# Reshaping a minibinder for a MerR family regulator

The target is a MerR family transcriptional regulator from Paenibacillus, possibly just one domain of it.

Target sequence: MRTARNGLSCLPCGGRSHGLFFHRMLCCVAVISMFRIGDFSKSTQVSIRMLRYYDEVGLLKPARVDELTGYRLYSIDQIPVIQQIILLRDMEFNVAEIACALANWEDSFIIGQLENKKKEIHAAIRRELEHIAKIEVAIKDQTESHCPVYRPSHSD

Starting binder, 68 residues: DSLEEIMREVIREVAKKGIPDNLEEYIEALKKVLEEVAKKNGISPKSKRVVLSILILTAKKVFKELDD

The two are predicted to dock like this:
């Protein structure tokens, strides 16, 4: 095993300027990890319209706006954030509820919010089943009725 | 943990192990190290695929830039 003169690391043989290559990798990856709104839309499967909407309501703003082109730029670190937004939206969370969850993405809090939403949906399902039951009774009453709703008498 | 820092950690770890002269070997090293770093940090499969795509594009660009 060999170490560098000042003991920092052991650089293996091979490769040209390891220091230059390493530096260029770090610099280039930082640039390539930014996305224009179109590329971010494709990578996340979220429409550009929805991304603009989330920017407007403050749920997800671009990491920066490119001063030369004016394009909105999103970072790779925003991919988990938009994924969280979409997950909650698909569960019928509204903008305010999503903002609250994003502000406190802690396991016990998020589990509580999910449990509350589940309870809300269960209650809604029960109410709709009751509506269906009432309609079924009404259908049965109309189908099984042999007496007319109104029939005037002829003999009087 | 930020995905940018994850990418930097992968680049650093491959450099510690030795940077292959060959692009294909370097990409394989990136893949192997990313698997370990992603597992350690609990990164979703979707995020890992995006990270890997960016690492591969970056490697291709740097190799071409530095004359193969």
């Amino acid at each position: 095993m060999r170490t560098a003169r000042n003991g920092l690391s052991c650089l293996p043989c091979g490769g040209r300027s390891h220091g230059l290559f390493f530096h260029r990798m770090l610099c280039c990856v930082a640039v390539i990890s930014m996305f224009r709104i179109g590329d971010f839309s494709k990578s996340t499967q979220v429409s550009i319209r929805m991304l603009r909407y989330y920017d407007e309501v403050g749920l997800l703003k671009p990491a920066r706006v490119d001063e030369l082109t004016g394009y909105r730029l999103y970072s790779i670190d925003q991919i988990p954030v938009i994924q969280q937004i979409i997950l909650l939206r698909d569960m019928e969370f509204n903008v305010a509820e999503i903002a609250c969850a994003l502000a406190n993405w802690e396991d016990s809090f998020i589990i509580g919010q999910l449990e509350n939403k589940k309870k809300e949906i269960h209650a809604a399902i029960r109410r709709e089943l009751e509506h269906i039951a009432k309609i079924e009774v009404a259908i049965k009453d109309q189908t099984e009725s042999h007496c007319p709703v109104y029939r005037p008498s002829h003999s009087d | 943990d930020s995905l940018e820092e994850i990418m930097r950690e992968v680049i650093r770890e491959v450099a510690k192990k030795g940077i292959p002269d060959n692009l294909e070997e370097y990409i394989e090293a990136l893949k192997k190290v990313l698997e370990e770093v992603a597992k350690k940090n609990g990164i979703s499969p979707k995020s890992k695929r995006v990270v890997l795509s960016i690492l591969i594009l970056t490697a291709k660009k740097v190799f071409k830039e530095l004359d193969d």

The target site is mostly helical, with a hydrophobic stretch from F21 to I32 and a patch around I76, I79 and P80, accompanied by polar residues such as R24, D77 and Q83. All structures and outcomes here come from computation, not experiment. Each mutant is made from the best design so far, called the parent, and compared with it.

## Mutant 1

Q: I11V and A15V alter binder helix 1, where I11 packs against target F22, M25, L26 and V29, and A15 meets target F22. The claim is that this mutant binds better than the parent. Agree or disagree?

A: Disagree; it is predicted to bind far worse, and no reliable bound structure emerges. Shortening I11 may hollow out a hydrophobic contact, but this mutant cannot separate the two replacements.

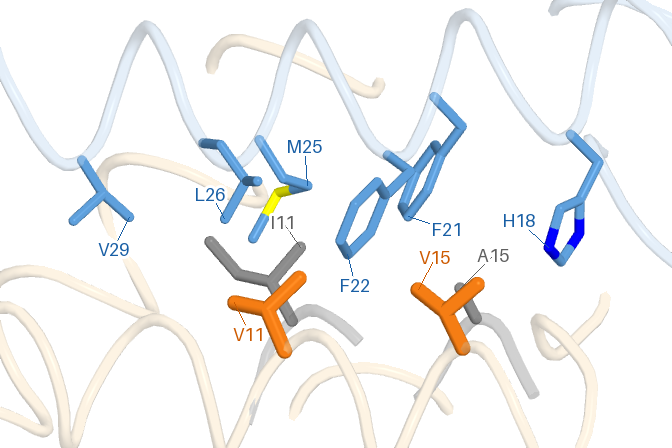
I11V and A15V near target F22, M25, L26 and V29, with old side chains gray, new ones orange and target residues blue. Dashes in these pictures mark polar contacts in a single prediction; some don't hold up in repeat predictions, and the text doesn't count them.

## Mutant 2

Q: In binder helix 3, A59 touches target M25, while K61 grazes target C28 and I32. Do A59V and K61Q help or hurt?

A: Neither; predicted binding is about the same, so the parent stays. V59 still meets target M25 and Q61 settles against target C28, apparently adding little.

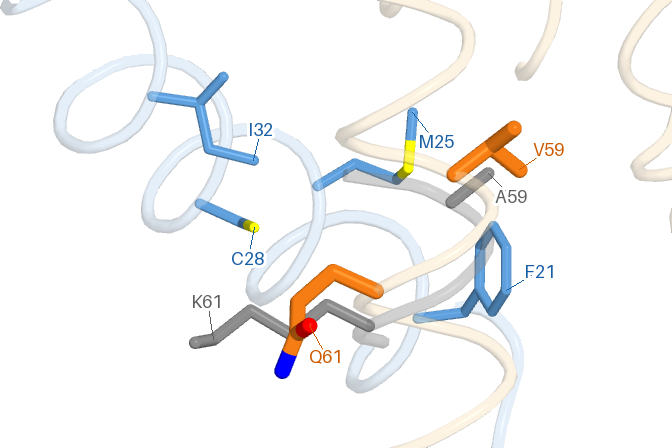
A59V and K61Q with target F21, M25, C28 and I32.

## Mutant 3

Q: Binder L66, late in helix 3, rests on target L20 and F21. Does L66M strengthen or weaken the complex?

A: It does neither in the prediction and is not kept. Methionine touches the same residues, suggesting that either hydrophobic side chain serves.

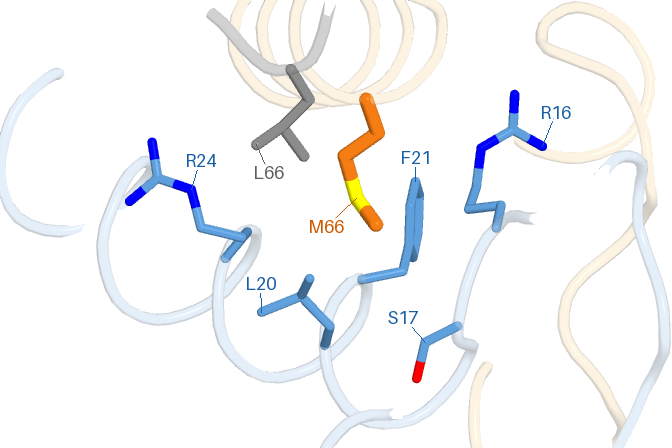
L66M beside target L20, F21 and R24.

## Mutant 4

Q: Binder A15 (helix 1) meets target F22, Y26 (helix 2) lies on target F21 and M25, and K46 (helix 3) brushes target Q83. True or false: relative to the parent, A15V, Y26F and K46Q would favor binding.

A: True, as modelled, and this becomes the parent. V15 reaches target F21 as well as F22, and F26 keeps the tyrosine's partners, though binder A59 loosens from target M25. Q46 hydrogen-bonds to target Q83 and the backbone of S43 and T44. Both the amide's bonds and the added hydrophobic packing may contribute, but no replacement is isolated.

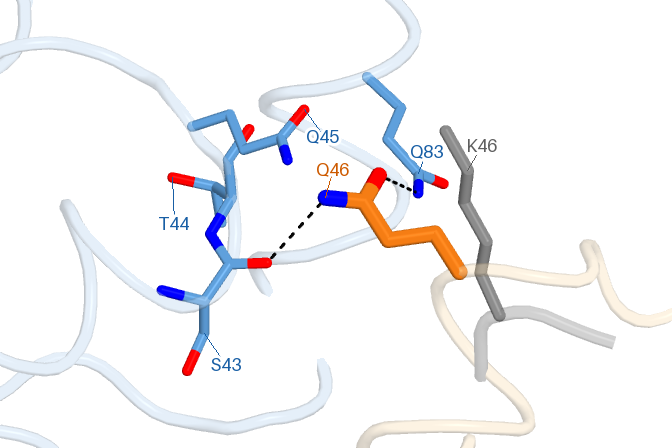
K46Q with target S43, T44, Q45 and Q83.

## Mutant 5

Q: Binder L57, in helix 3, leans on target I32. In terms of binding, is L57V an improvement or a regression?

A: Neither; it is predicted to perform on par and is not kept. Valine still reaches target I32, so leucine's extra length seems dispensable. Binder V15 also picks up target H18.

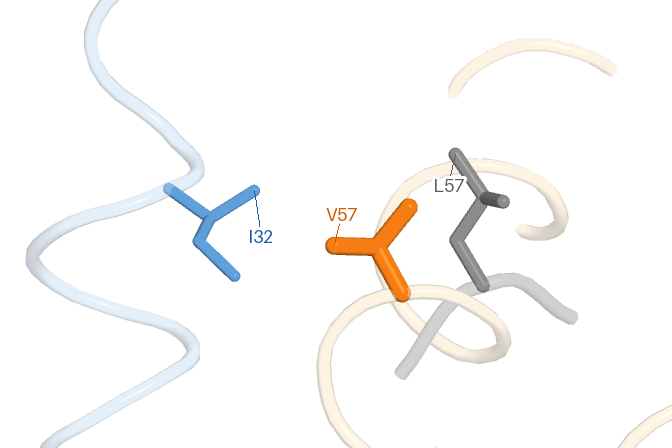
L57V next to target I32.

## Mutant 6

Q: The binder's last residue, D68, only skims target R5. The claim is that D68E makes a better binder. Agree or disagree?

A: Disagree; computed binding is about equal, and the parent stays. E68 finds no lasting partner, probably because this end lies outside the main interface.

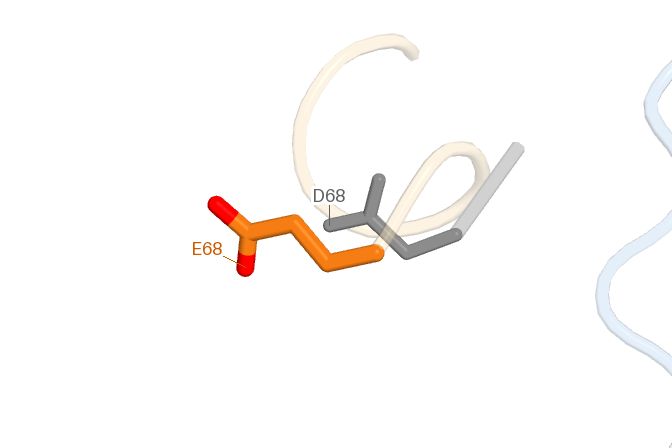
D68E, with no target residue close enough to draw.

## Mutant 7

Q: Along binder helix 3, L57 touches target I32, T58 sits against target M25, C28 and V29, and A59 grazes target M25. Do L57V, T58Y and A59F help or hurt?

A: They hurt predicted binding badly. The binder shifts: Y58 meets target M25, C28 and I32, F59 meets target M25, and V57 has no stable contact. Binder I11 loses target V29, while V15 and I19 lose target F21. Since L57V alone is neutral, one or both new rings probably crowd the interface.

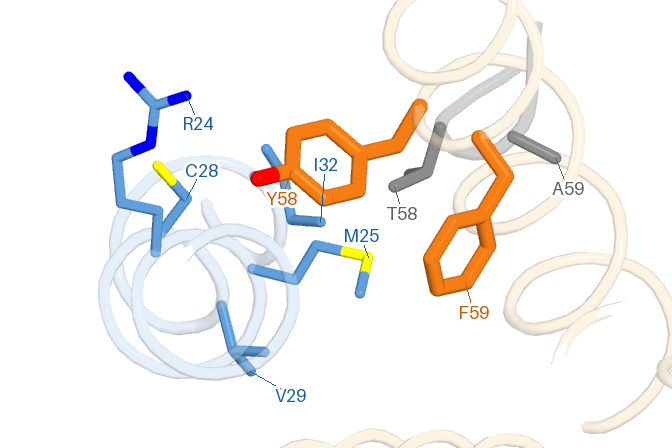
T58Y and A59F with target M25, C28, V29 and I32.

## Mutant 8

Q: Binder L3, in helix 1, packs against target I76 and P80 and has a backbone hydrogen bond with D77. Binder L66 touches target L20 and F21. Do L3A and L66M strengthen or weaken the complex?

A: They greatly weaken the modelled complex. M66 keeps its partners, but A3 loses target P80. Binder I11 also loses target V29, and V15 trades target F22 for H18. With L66M neutral in an earlier parent, the lost bulk at position 3 is the likelier cause.

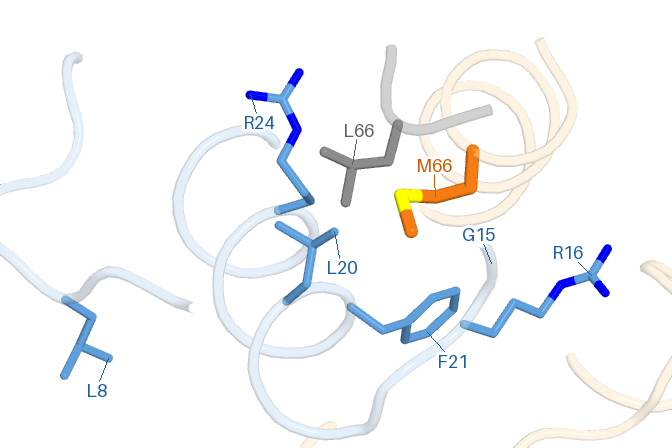
L66M among target L8, L20, F21 and R24.

## Mutant 9

Q: Binder T58 faces target M25, C28 and V29 from helix 3. True or false: T58A would favor binding.

A: True, by prediction, and it is carried forward. A58 retains target M25 and C28. Binder I54 gains target V29 as I11 loses it, A59 regains target M25, and V15 moves from target F22 to H18. A small, helix-friendly side chain without a hydroxyl may let the binder sit more snugly on this hydrophobic surface.

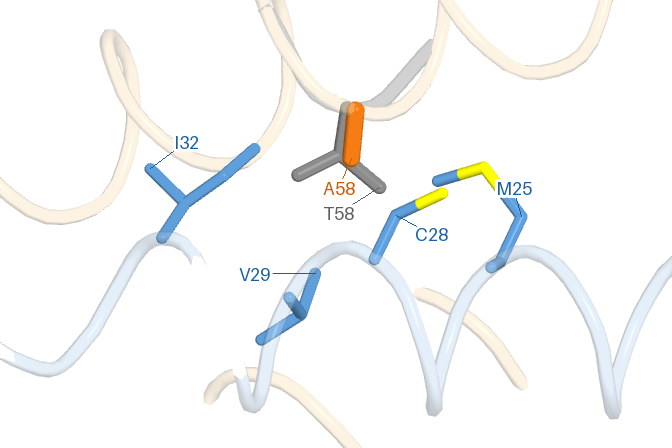
T58A facing target M25, C28, V29 and I32.

## Mutant 10

Q: Binder M7, in helix 1, bridges target V29 and I76. Is M7H an improvement or a regression?

A: A predicted regression. H7 keeps target V29 but loses I76, and new hydrogen bonds elsewhere, to target R16, D77 and Q83, do not compensate. A polar ring probably spans this greasy gap less well than flexible methionine.

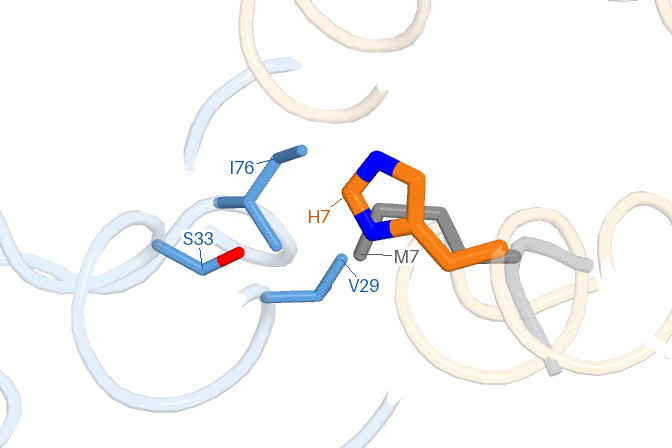
M7H with target V29, S33 and I76.

## Mutant 11

Q: Binder L3 contacts target I76, D77 and P80, F26 covers target F21 and M25, and A59 touches target M25. The claim is that L3V, F26H and A59I make a better binder. Agree or disagree?

A: Disagree; expected binding is far worse. V3 keeps its partners, H26 loses target M25, and I59 adds target F21. Among other shifts, binder R12 leaves target F22. Polarity at 26, bulk at 59 or altered shape at 3 could each be responsible.

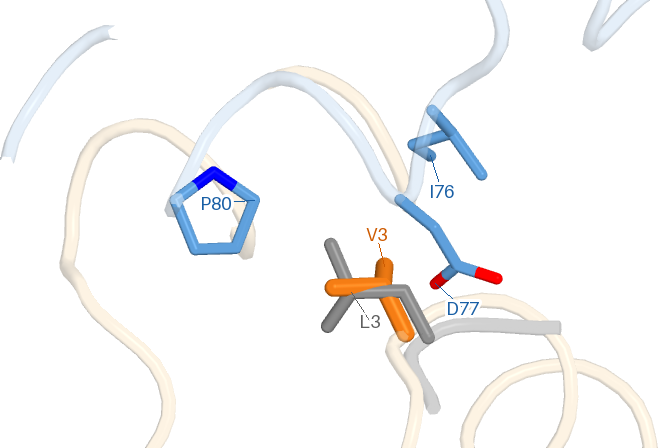
L3V beside target I76, D77 and P80.

## Mutant 12

Q: Binder loop residue I19 lies on target H18 and F21. In helix 3, V50 meets target F35, I76 and I79, and L57 meets target I32. Do I19K, V50T and L57V help or hurt?

A: They hurt, according to the prediction. K19 scarcely reaches target S17 and H18, although binder P20 gains target F21. T50 keeps only target I79, while V57 holds target I32. The likely cost is putting charged or polar groups on hydrophobic patches at 19, 50 or both.

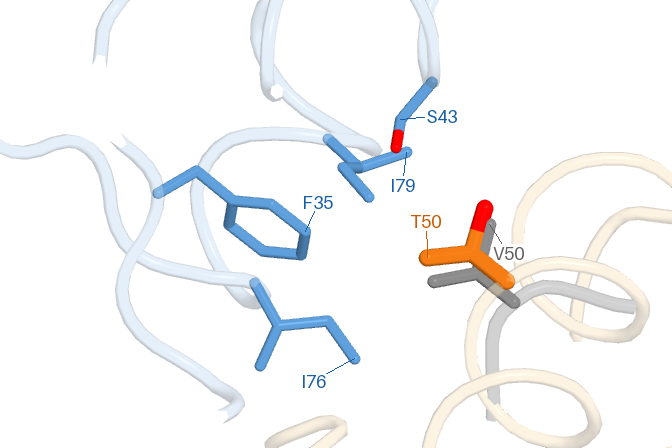
V50T with target F35, S43, I76 and I79.

## Mutant 13

Q: Binder L3 contacts target I76, D77 and P80, R12 (helix 1) rests on target F22, and F63 (helix 3) on target F21. Do L3F, R12Q and F63M strengthen or weaken the complex?

A: They sharply weaken the predicted complex. All three keep their partners, so their contacts do not explain it. Elsewhere, hydrogen bonds vanish between binder S44 and target Q83, and between binder Q46 and target S43, which may contribute.

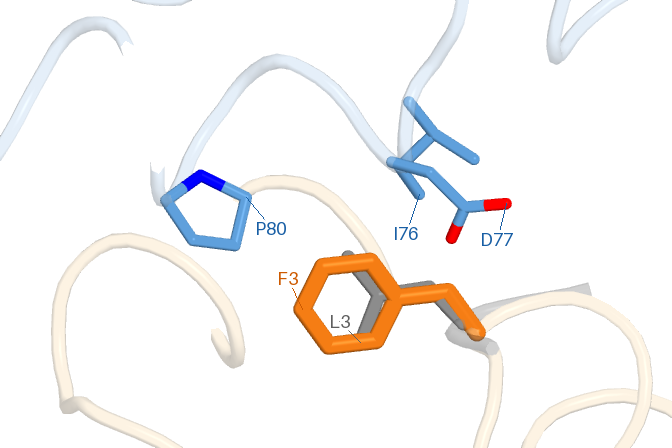
L3F beside target I76, D77 and P80.

## Mutant 14

Q: In binder helix 1, R8 touches target L26 and V15 touches target H18 and F21. Binder V50 sits among target F35, I76 and I79. True or false: R8M, V15N and V50Y would favor binding.

A: False; they are predicted to disfavor it strongly. M8 keeps target L26 and N15 switches to target F22. Y50 loses target F35 and hydrogen-bonds to the backbone of target S43, while binder S44 and Q46 lose bonds to target Q83, S43 and T44. The large tyrosine may disrupt that network, though the other replacements could share the blame.

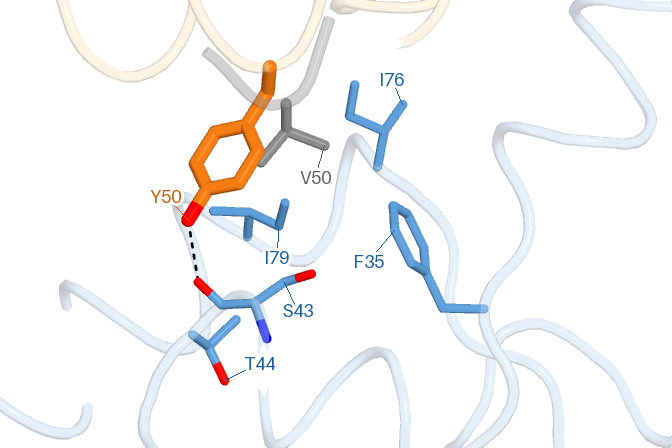
V50Y with target F35, S43, T44, I76 and I79.

## Mutant 15

Q: In the current parent, binder L66 rests on target F21. Is L66M now an improvement or a regression?

A: Neither; modelled binding is on par, and leucine stays. M66 adds target R24, but an extra contact at this edge seems to matter little.

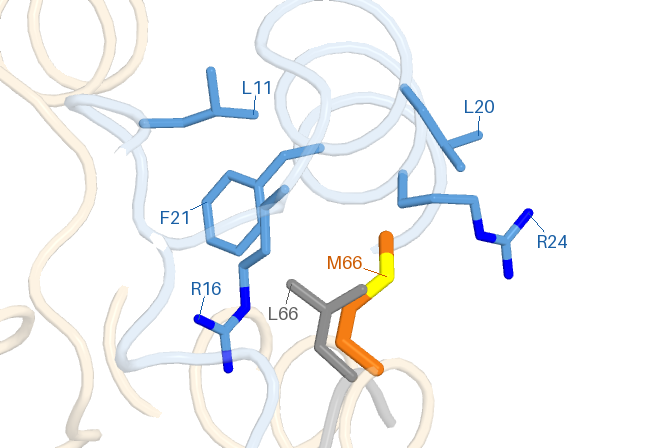
L66M near target L20, F21 and R24.

## Mutant 16

Q: Binder E4, in helix 1, sits near the similarly negative target D77, and I54, in helix 3, contacts target V29, I32, S33 and I76. The claim is that E4S and I54V make a better binder. Agree or disagree?

A: Agree; it is predicted to bind better, and both are kept. S4 forms backbone and side-chain hydrogen bonds with target D77, while V54 keeps all its partners except target I76. Exchanging repulsion for hydrogen bonding is a plausible reason, but neither replacement is tested alone.

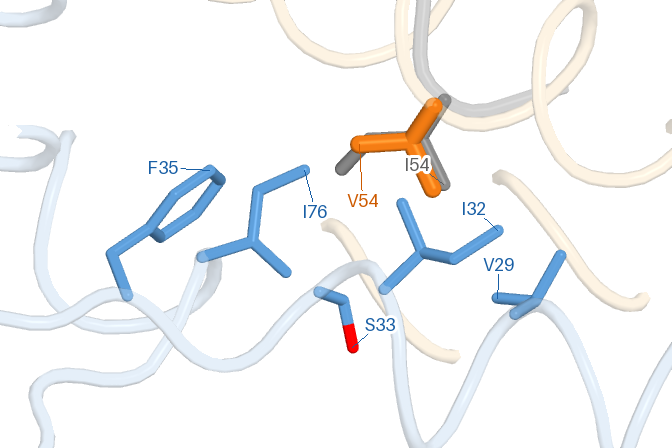
I54V with target V29, I32, S33, F35 and I76.

## What does this target want from a binder?

The best design is mutant 16, which carries E4S, A15V, Y26F, K46Q, I54V and T58A. Its interface is confidently modelled, and its predicted binding is far better than the starting design's.

Final sequence: DSLSEIMREVIREVVKKGIPDNLEEFIEALKKVLEEVAKKNGISPQSKRVVLSVLILAAKKVFKELDD

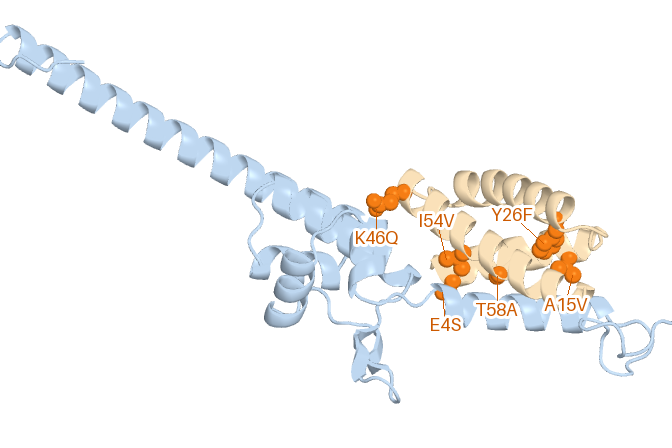
The final complex, with the target pale blue, the binder pale orange and side chains that differ from the start as orange spheres.

The predictions favor a broad hydrophobic face. Binder I11, V15, I19, F26, V62 and F63 cover the region around target F21, F22 and M25. Binder L3, M7 and V50 cover the patch around target I76, and V54 meets target V29 and I32. Small alanine at binder position 58 is the one gain traced to a single replacement.

At the margins, the favored design uses neutral hydrogen-bonding side chains, with S4 facing target D77 and Q46 facing target T44 and Q83. It also keeps a salt bridge from binder E65 to target R24. Binder positions 57, 66 and 68 tolerate conservative replacements.

The predictions disfavor histidine at binder position 7. Less certainly, because the replacements come in combinations, they argue against changing L3, shortening I11, placing large rings at 50, 58 or 59, and making 15, 19, 26 or 50 polar.